Helical minibinder variants against a NifU-family iron–sulfur cluster assembly protein

The target is a SUF system NifU-family Fe-S cluster assembly protein from Mesoplasma, and the binder is a 63-residue helical minibinder. Poses and rankings alike come from computational structure prediction scored at the interface; nothing here is measured.

Target sequence: MTRDMKHDRQLLMDHYTKPENKGFNPNQKGYQKRLKSDSCADELTIQILSHDNVIDEIKFEGSACVIATSSFDLLINLLKGKNYTEAMDLLTTYEDMIQTGNINEEKLQDLVIFSNVHKQKNRWKCAQLGANGVIEFINSENIEK
Starting binder sequence: NSEDFLLRYIMFSEDFDRFMRELRNKGYEIDFSNFTDEDWEKLIEMLEKGEDPEDFVLEKMRQ

A model of the two together, with the target as the first chain:
């Protein structure tokens, strides 16, 4: 895959200004949690719909920085339809990239545009805000078993 | 390590984050699809000088 810098910039901004997964499903409560980041004074609230250990839908509301919003919107697109084991593998692979710069493009696809976040520790919490929320959800489900 | 300096500014600038939050609070639908590299450089220049790039951004969006 050849990365085009103008394409990556537009991808980042499209998922920030026009995120595909912003806006709660009003007909279902699901799991809801307010998430906060100390680093960027932003907050997201997530809604997760799932069944039989499969993530059906993740939506979010709130206001957050470019990194928190765009990375989460892209991550959600990869998480939908995955079971909890697959989702956890993807989430930990993503967070490893954020913290160390290790890239797995086969798993992370467009998320690799965030690989340089690892050099900016003050932005790690923003980049992991949504991911940590989903991990917390999966962990809470596993405890109930 | 192929880095796009414009991409890094957009990701990491607190001034840009603040500007975008202010536009959203005013209810604007923001779209940067018409922005050239020169447009981005001008936006960044205005933010670094403490100028308000709102009118510039809104005008470019309509093109």
């Amino acid at each position: 895959m050849t990365r085009d810098m103008k394409h990556d910039r537009q991808l980042l901004m499209d998922h920030y200004t026009k995120p595909e997964n912003k806006g709660f499903n009003p007909n279902q409560k699901g799991y809801q949690k307010r998430l906060k980041s100390d680093s960027c004074a932003d907050e997201l609230t997530i809604q997760i719909l799932s069944h039989d250990n499969v993530i059906d839908e993740i939506k979010f509301e709130g206001s957050a920085c470019v990194i928190a919003t765009s990375s989460f919107d892209l991550l959600i697109n990869l998480l939908k339809g995955k079971n909890y084991t697959e989702a956890m593998d993807l989430l930990t692979t993503y967070e490893d990239m954020i913290q160390t710069g290790n890239i797995n493009e086969e798993k992370l696809q467009d998320l690799v545009i965030f690989s340089n976040v690892h050099k900016q520790k003050n932005r790690w919490k923003c980049a992991q805000l949504g991911a940590n929320g989903v991990i917390e959800f999966i962990n809470s489900e596993n405890i109930e078993k | 390590n192929s880095e796009d300096f414009l991409l890094r500014y957009i990701m990491f600038s607190e001034d840009f984050d603040r500007f975008m939050r202010e536009l959203r609070n005013k209810g604007y639908e923001i779209d940067f699809s018409n922005f050239t590299d020169e447009d981005w450089e001008k936006l960044i220049e205005m933010l670094e000088k403490g100028e308000d790039p709102e009118d510039f951004v809104l005008e470019k969006m309509r093109q």

The site poses a mixed chemical problem. Greasy target side chains (Met5, Leu12, Met13, Val66, Ile67, Phe114, Val117) lie among charged ones (Lys6, Asp8, Arg9, Lys18, Asp42, Arg123), so a binder must bury nonpolar surface while matching scattered charges. In the starting design, binder helix 1 runs along target Met5, Asp8, Arg9 and Leu12 and reaches Ile67, Phe114 and Arg123. Helix 2 faces Met13, Tyr16 and Cys65, the loop after it meets Thr17 and Lys18, and Trp40 in helix 3 covers Arg9 and Met13.

The variant p.Leu7Phe/p.Arg8Glu/p.Glu14Asp, with two swaps in helix 1 and one in helix 2, ranks better than the starting design and becomes the baseline. Leu7 rests on target Asp8, Arg9 and Leu12; Phe7 keeps these and adds Met5 and Ile113. Residue 8 stays marginal, near Asn116. Glu14 only grazes Arg123, whereas Asp14 forms a salt bridge with it. The larger nonpolar ring and the new charge pair plausibly both help, but the variant does not separate them.

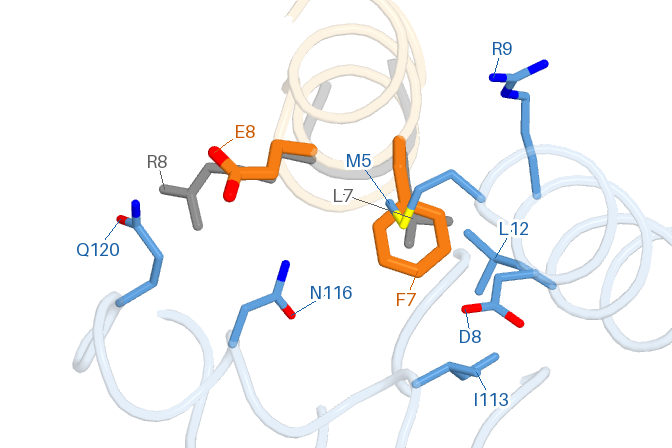
Close-up of p.Leu7Phe and p.Arg8Glu, old side chains gray and new ones orange, with target Met5, Asp8, Arg9, Leu12, Ile113, Asn116 and Gln120 in blue. Only one of the repeated predictions is pictured each time, with dashes for its possible hydrogen bonds; the discussion ignores those that don't recur across predictions.

Next, p.Asp4Glu/p.Met11Leu/p.Met61Gln, two swaps in helix 1 and one in helix 4, is a better predicted binder and is carried forward as the baseline. Leu11 holds the same target neighbors as Met11: Leu12, Ile67 and Phe114. Residue 4 stays at the edge of Met5, and residue 61 has no steady target contact in either form. Elsewhere some packing is lost, including Phe16 against Val66, so the contacts do not explain the gain.

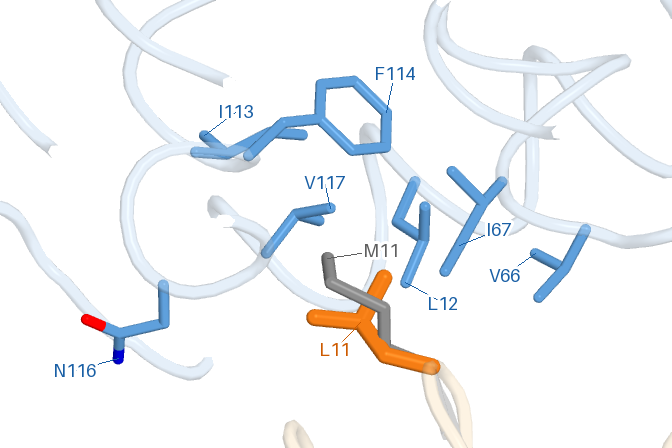
Close-up of p.Met11Leu with target Leu12, Val66, Ile67, Ile113, Phe114, Asn116 and Val117.

The variant p.Ile10Val/p.Arg24Thr/p.Trp40Gln, spread over helices 1, 2 and 3, ranks far worse, and the baseline stands. Val10 still lies against Arg9 and Leu12 and also meets Met13. Thr24, however, loses the contact Arg24 has with target Tyr16. Gln40 hydrogen-bonds to Arg9 and Gln10 and keeps Met13, but gives up Trp40's packing on Arg9. The loss of large side chains at 24 and 40 may matter more than the new polar contacts; the swaps are not separated.

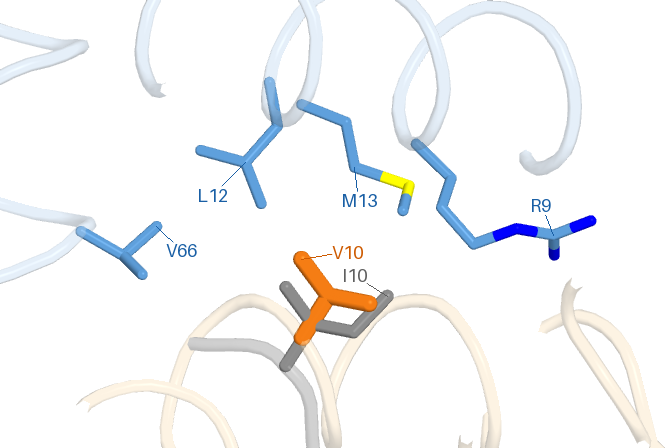
Close-up of p.Ile10Val with target Arg9, Leu12, Met13 and Val66.

In p.Glu3His/p.Phe7Met/p.Phe16Asn, two swaps fall in helix 1 and one in helix 2. It is predicted to impair binding severely and is not kept. In the baseline, Glu3 lies against Met5 and Lys6, Phe7 covers Met5, Asp8, Arg9, Leu12 and Ile113, and Phe16 meets Met13. The variant yields no placement reliable enough to read contacts from. Exchanging an aromatic ring for a polar amide at 16 is a plausible contributor, no more.

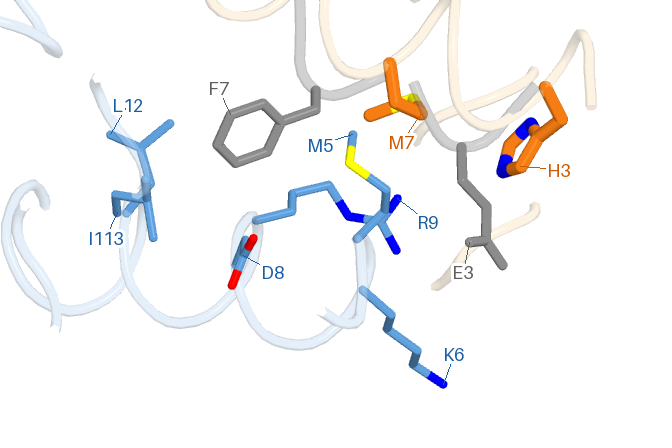
Close-up of p.Phe7Met and p.Glu3His with target Met5, Lys6, Asp8, Arg9, Leu12 and Ile113.

The variant p.Leu11Ile/p.Arg21Tyr/p.Ile30Arg, in helix 1, helix 2 and the following loop, is a far poorer predicted binder, so the baseline is unchanged. Ile11 retains Ile67 and Phe114 but drops Leu12. Arg21 has a salt bridge with Asp42, a hydrogen bond to Ser63 and packing on Ala64; Tyr21 merely brushes Ser63. Arg30 actually sits more firmly on Thr17 than Ile30 does. Tyrosine cannot replace arginine's positive charge beside Asp42, which probably contributes to the drop.

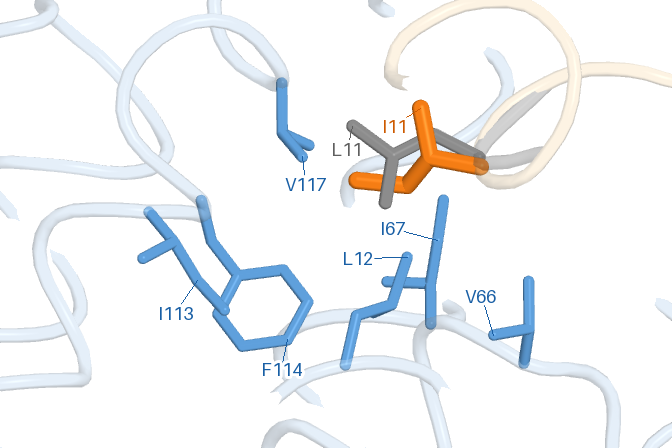
Close-up of p.Leu11Ile with target Leu12, Val66, Ile67, Ile113, Phe114 and Val117.

With p.Leu6Phe/p.Asp17Ala/p.Phe32Val, changes in helix 1, helix 2 and the loop, the variant ranks far worse and is set aside. Baseline Leu6 has a slight contact with Arg9, Asp17 lies against Cys65, and Phe32 rests on Met13 and Thr17. No dependable pose emerges for the variant, so its contacts cannot be compared. The smaller Val32 offers less nonpolar surface, one possible factor among three.

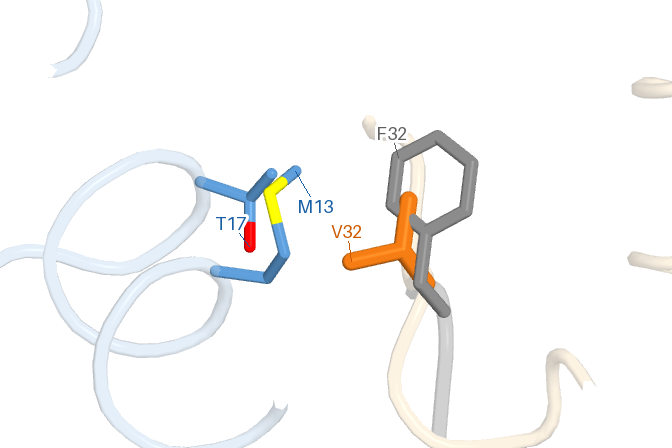
Close-up of p.Phe32Val, the variant laid onto the earlier design's pose, with target Met13 and Thr17.

The variant p.Glu3Lys/p.Arg24Ala/p.Phe32Leu, again spanning helix 1, helix 2 and the loop, is predicted to impair binding by a large margin; the baseline remains. Lys3 loses Lys6 and keeps only a faint contact with Met5. Ala24 no longer reaches Tyr16, and Leu32 holds Met13 but not Thr17. Asp37's salt bridge with Lys6 also goes, though Phe16 gains Val66. Placing a lysine near target Lys6 is likely unfavorable because the charges match, but its share of the loss is unknown.

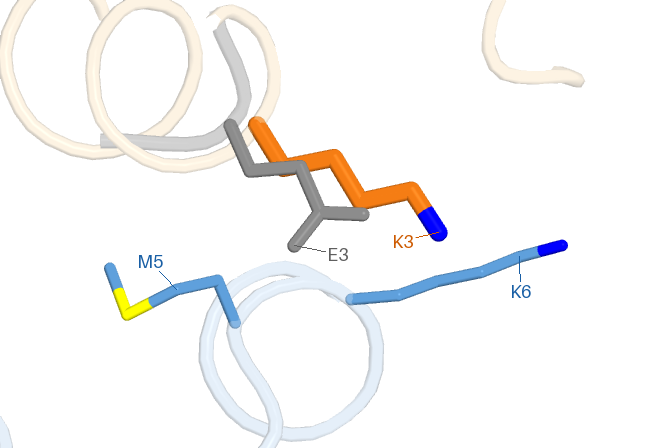
Close-up of p.Glu3Lys with target Met5 and Lys6.

In p.Phe7Leu/p.Ile10Pro/p.Met20Leu, two swaps are in helix 1 and one is in helix 2. The variant ranks far worse and is not carried forward. Leu7 keeps Asp8, Arg9, Leu12 and Ile113 but loses Met5; Pro10 loses all steady contact; Leu20 keeps Tyr16 and adds Met13. The whole pose shifts, and Glu3 leaves Met5 and Lys6. Proline fits poorly inside a helix, which may underlie the shift.

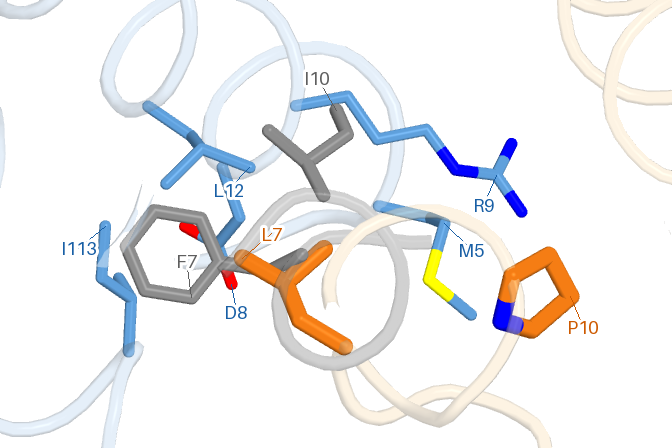
Close-up of p.Phe7Leu and p.Ile10Pro, the old binder laid onto the new pose, with target Met5, Asp8, Arg9, Leu12 and Ile113.

The variant p.Leu6Glu/p.Arg24Ile/p.Phe32Thr, in helix 1, helix 2 and the loop, is a much poorer predicted binder, leaving the baseline in place. Glu6 makes no steady contact, even with Arg9 nearby. Ile24 scarcely meets Tyr16. Thr32 trades Phe32's packing on Met13 and Thr17 for a hydrogen bond to Gln10. Asp17 gains a salt bridge with Arg123, yet Phe7 loses Ile113. Lost nonpolar surface at 32 may outweigh the added polar contacts.

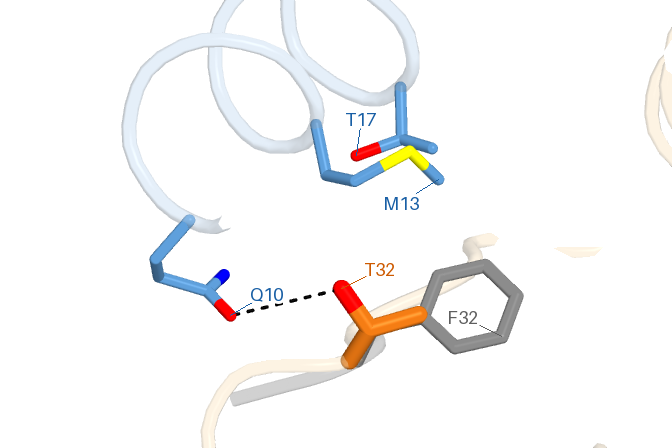
Close-up of p.Phe32Thr with target Gln10, Met13 and Thr17.

All three swaps in p.Phe16Val/p.Asp17Met/p.Met20Gln lie in helix 2. The variant ranks far worse, and the baseline is retained. In that baseline, Phe16 meets Met13, Asp17 meets Cys65 and Met20 meets Tyr16. The variant's predicted placement is too uncertain to interpret. Val16 is smaller and Gln20 more polar than the side chains they replace, either of which could weaken nonpolar packing.

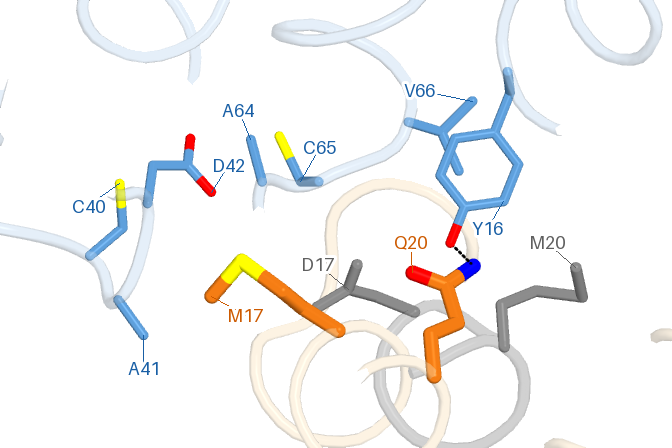
Close-up of p.Asp17Met and p.Met20Gln with target Tyr16, Cys40, Ala41, Asp42, Ala64, Cys65 and Val66.

The variant p.Leu6Ile/p.Asp17Glu/p.Arg24Phe, one swap in helix 1 and two in helix 2, ranks better and becomes the baseline. Ile6 settles against Arg9, which Leu6 only grazes. Glu17 keeps Asp17's contact with Cys65. Phe24 holds Tyr16 and adds Thr17, while Ile10 gains Met13. A nonpolar aromatic side chain plausibly suits the surface beside Tyr16, though credit remains shared among the three.

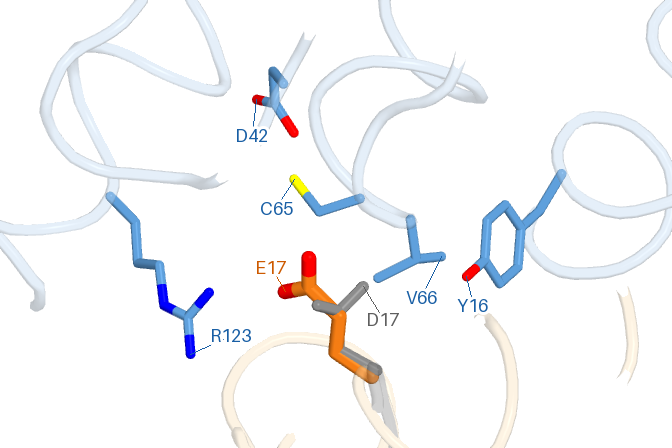
Close-up of p.Asp17Glu with target Tyr16, Asp42, Cys65, Val66 and Arg123.

Next, p.Phe12Ser/p.Glu17Asp/p.Val57Phe changes helices 1, 2 and 4. It ranks worse, though not drastically, and the baseline holds. Phe12 lies across Ile67, Val117, Gln120 and Arg123, and its backbone hydrogen-bonds to Arg123. Ser12 keeps only that backbone bond. Asp17 gives up Cys65 for a salt bridge with Arg123, and residue 57 touches nothing on the target before or after. The lost ring at 12 probably costs more than the charge pair returns.

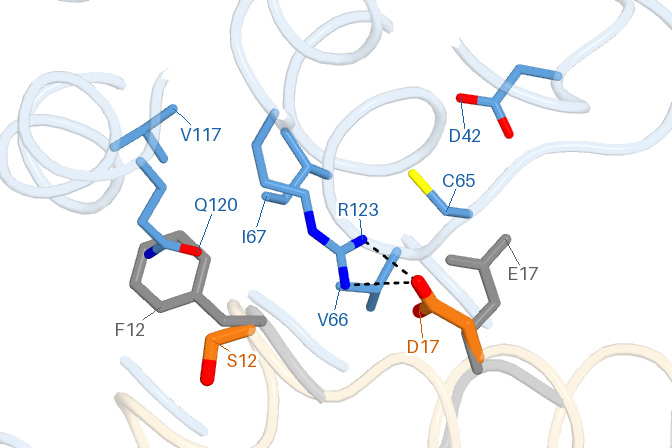
Close-up of p.Phe12Ser and p.Glu17Asp with target Asp42, Cys65, Val66, Ile67, Val117, Gln120 and Arg123.

The variant p.Glu8Pro/p.Phe12Glu/p.Trp40Asp, two swaps in helix 1 and one in helix 3, is predicted to impair binding strongly and is dropped. Baseline Glu8 hydrogen-bonds to Asn116, Phe12 spans Ile67 to Arg123, and Trp40 covers Arg9 and Met13. The prediction gives no trustworthy arrangement for the variant. Two large aromatics become small acids and a proline enters a helix; any of these could contribute.

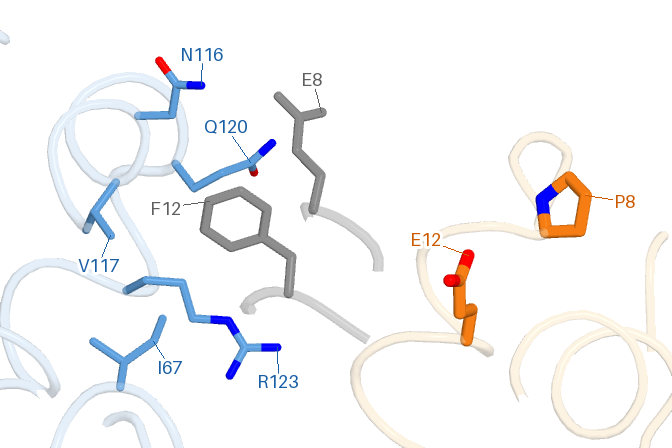
Close-up of p.Phe12Glu and p.Glu8Pro, the variant laid onto the earlier design's pose, with target Ile67, Asn116, Val117, Gln120 and Arg123.

In p.Phe12His/p.Met20Leu/p.Pro53Ala, the swaps lie in helix 1, helix 2 and a distant loop. The variant ranks far worse and the baseline stays. His12 keeps its backbone bond to Arg123 and its packing on Gln120 but loses Ile67, Val117 and the packing on Arg123. Leu20 still meets Tyr16, and residue 53 has no steady target contact either way. The contacts therefore point toward position 12, where histidine is more polar than phenylalanine, without proving it.

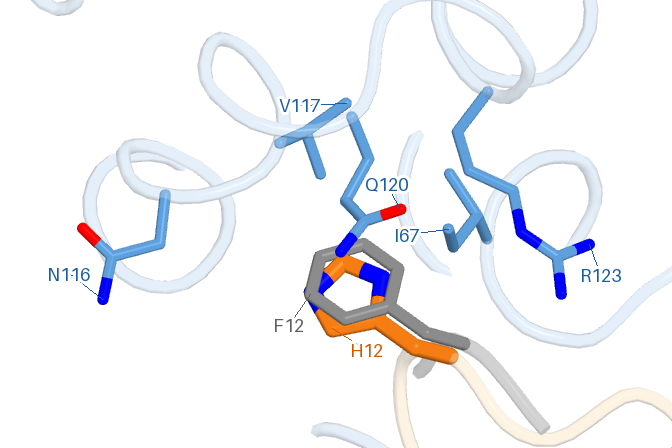
Close-up of p.Phe12His with target Ile67, Asn116, Val117, Gln120 and Arg123.

The variant p.Glu17Leu/p.Arg21Tyr/p.Phe24Tyr, entirely in helix 2, is a far poorer predicted binder and leaves the baseline untouched. Leu17 still rests on Cys65. Tyr21 hydrogen-bonds to Asp42 and to the backbone of Cys65 and keeps Ala64, but the salt bridge with Asp42 is gone. Tyr24 leaves Tyr16 and Thr17 for faint contacts with Lys22, Gly62 and Ser63. The missing charge at 21 and the lost packing at 24 are both plausible causes.

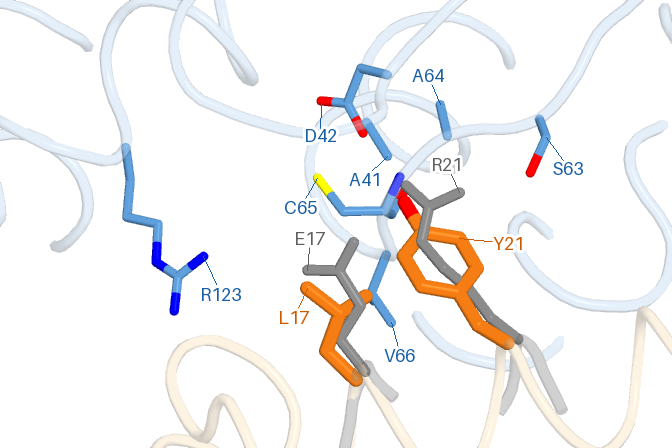
Close-up of p.Arg21Tyr and p.Glu17Leu with target Ala41, Asp42, Ser63, Ala64, Cys65, Val66 and Arg123.

With p.Ile6Val/p.Ile10Leu/p.Leu11Met, all in helix 1, the variant ranks about level with the baseline, which is kept. Val6 has a weaker hold on Arg9, Leu10 loses Leu12 but keeps Arg9 and Met13, and Met11 retains Leu12, Ile67 and Phe114. All three replacements remain nonpolar, which may be why so little changes.

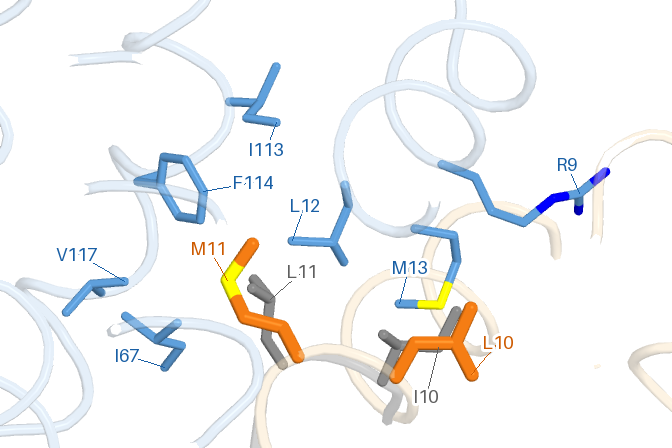
Close-up of p.Leu11Met and p.Ile10Leu with target Arg9, Leu12, Met13, Ile67, Ile113, Phe114 and Val117.

The variant p.Glu4Pro/p.Phe12Leu/p.Ser13Ala, two swaps in helix 1 and one just beyond it, ranks far worse and does not replace the baseline. Pro4 has only a slight contact with Met5. Leu12 keeps Gln120 and the backbone bond to Arg123 but loses Ile67, Val117 and the packing on Arg123; Leu11 picks up Val117. Residue 13 stays marginal. Leucine lacks phenylalanine's ring, a likely but unisolated part of the loss.

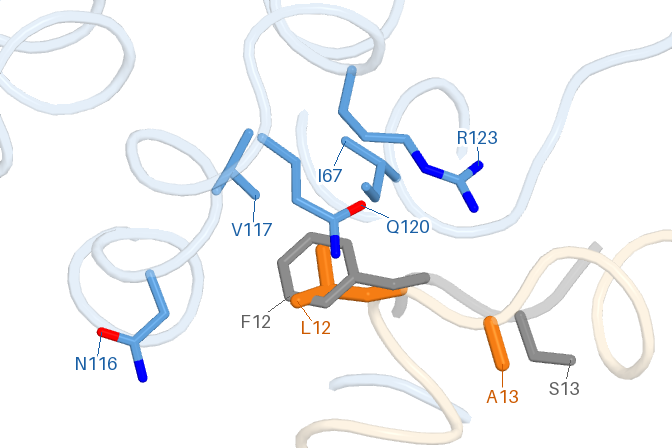
Close-up of p.Phe12Leu and p.Ser13Ala with target Ile67, Asn116, Val117, Gln120 and Arg123.

The best design overall is therefore the baseline set by p.Leu6Ile/p.Asp17Glu/p.Arg24Phe, which also carries the six earlier accepted swaps. It ranks far better than the starting design, with a confidently predicted interface.

Final binder sequence: NSEEFIFEYILFSDDFERFMRELFNKGYEIDFSNFTDEDWEKLIEMLEKGEDPEDFVLEKQRQ

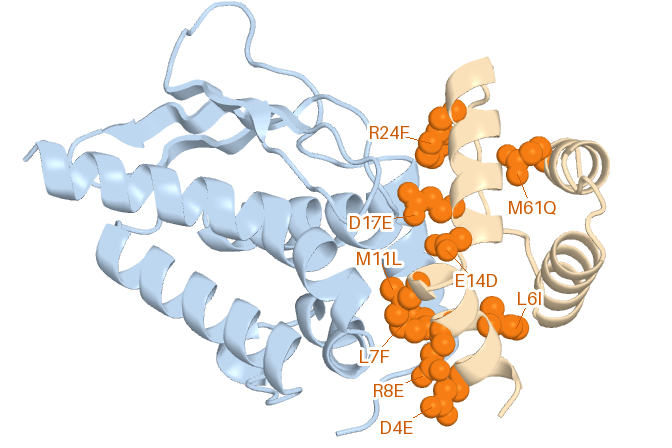
The whole final complex, with the target pale blue, the binder pale orange and the side chains that differ from the start shown as orange spheres.

For this target, the predictions favor a nonpolar helix 1 with aromatic side chains at two points. Phe7 covers Met5, Leu12 and Ile113, and variants with methionine or leucine there fall far behind. Phe12 spans Ile67, Val117, Gln120 and Arg123; serine, glutamate, histidine and leucine all accompany losses, and the backbone bond to Arg123 does not rescue the three whose contacts can be read. Positions 6, 10 and 11 want nonpolar side chains, with some latitude: valine, leucine and methionine, respectively, are tolerated together.

In helix 2 and beyond, Phe16, Met20, Phe24, Phe32 and Trp40 supply further packing around Met13, Tyr16, Thr17 and Arg9, and none of the replacements tried for them appears in a better-ranked variant. Charge matters at chosen points: Arg21 pairs with Asp42, Asp14 with Arg123, Asp31 with Lys18, and Glu3 and Asp37 with Lys6. Glutamate at 17 appears in the best design, although its contact with Cys65 alone does not explain why.

The predictions advise against proline in helix 1, lysine at position 3, tyrosine at 21 or 24, and small or polar substitutes for the buried aromatics. Because every variant combines three swaps, these remain preferences for whole combinations rather than measured effects of single residues.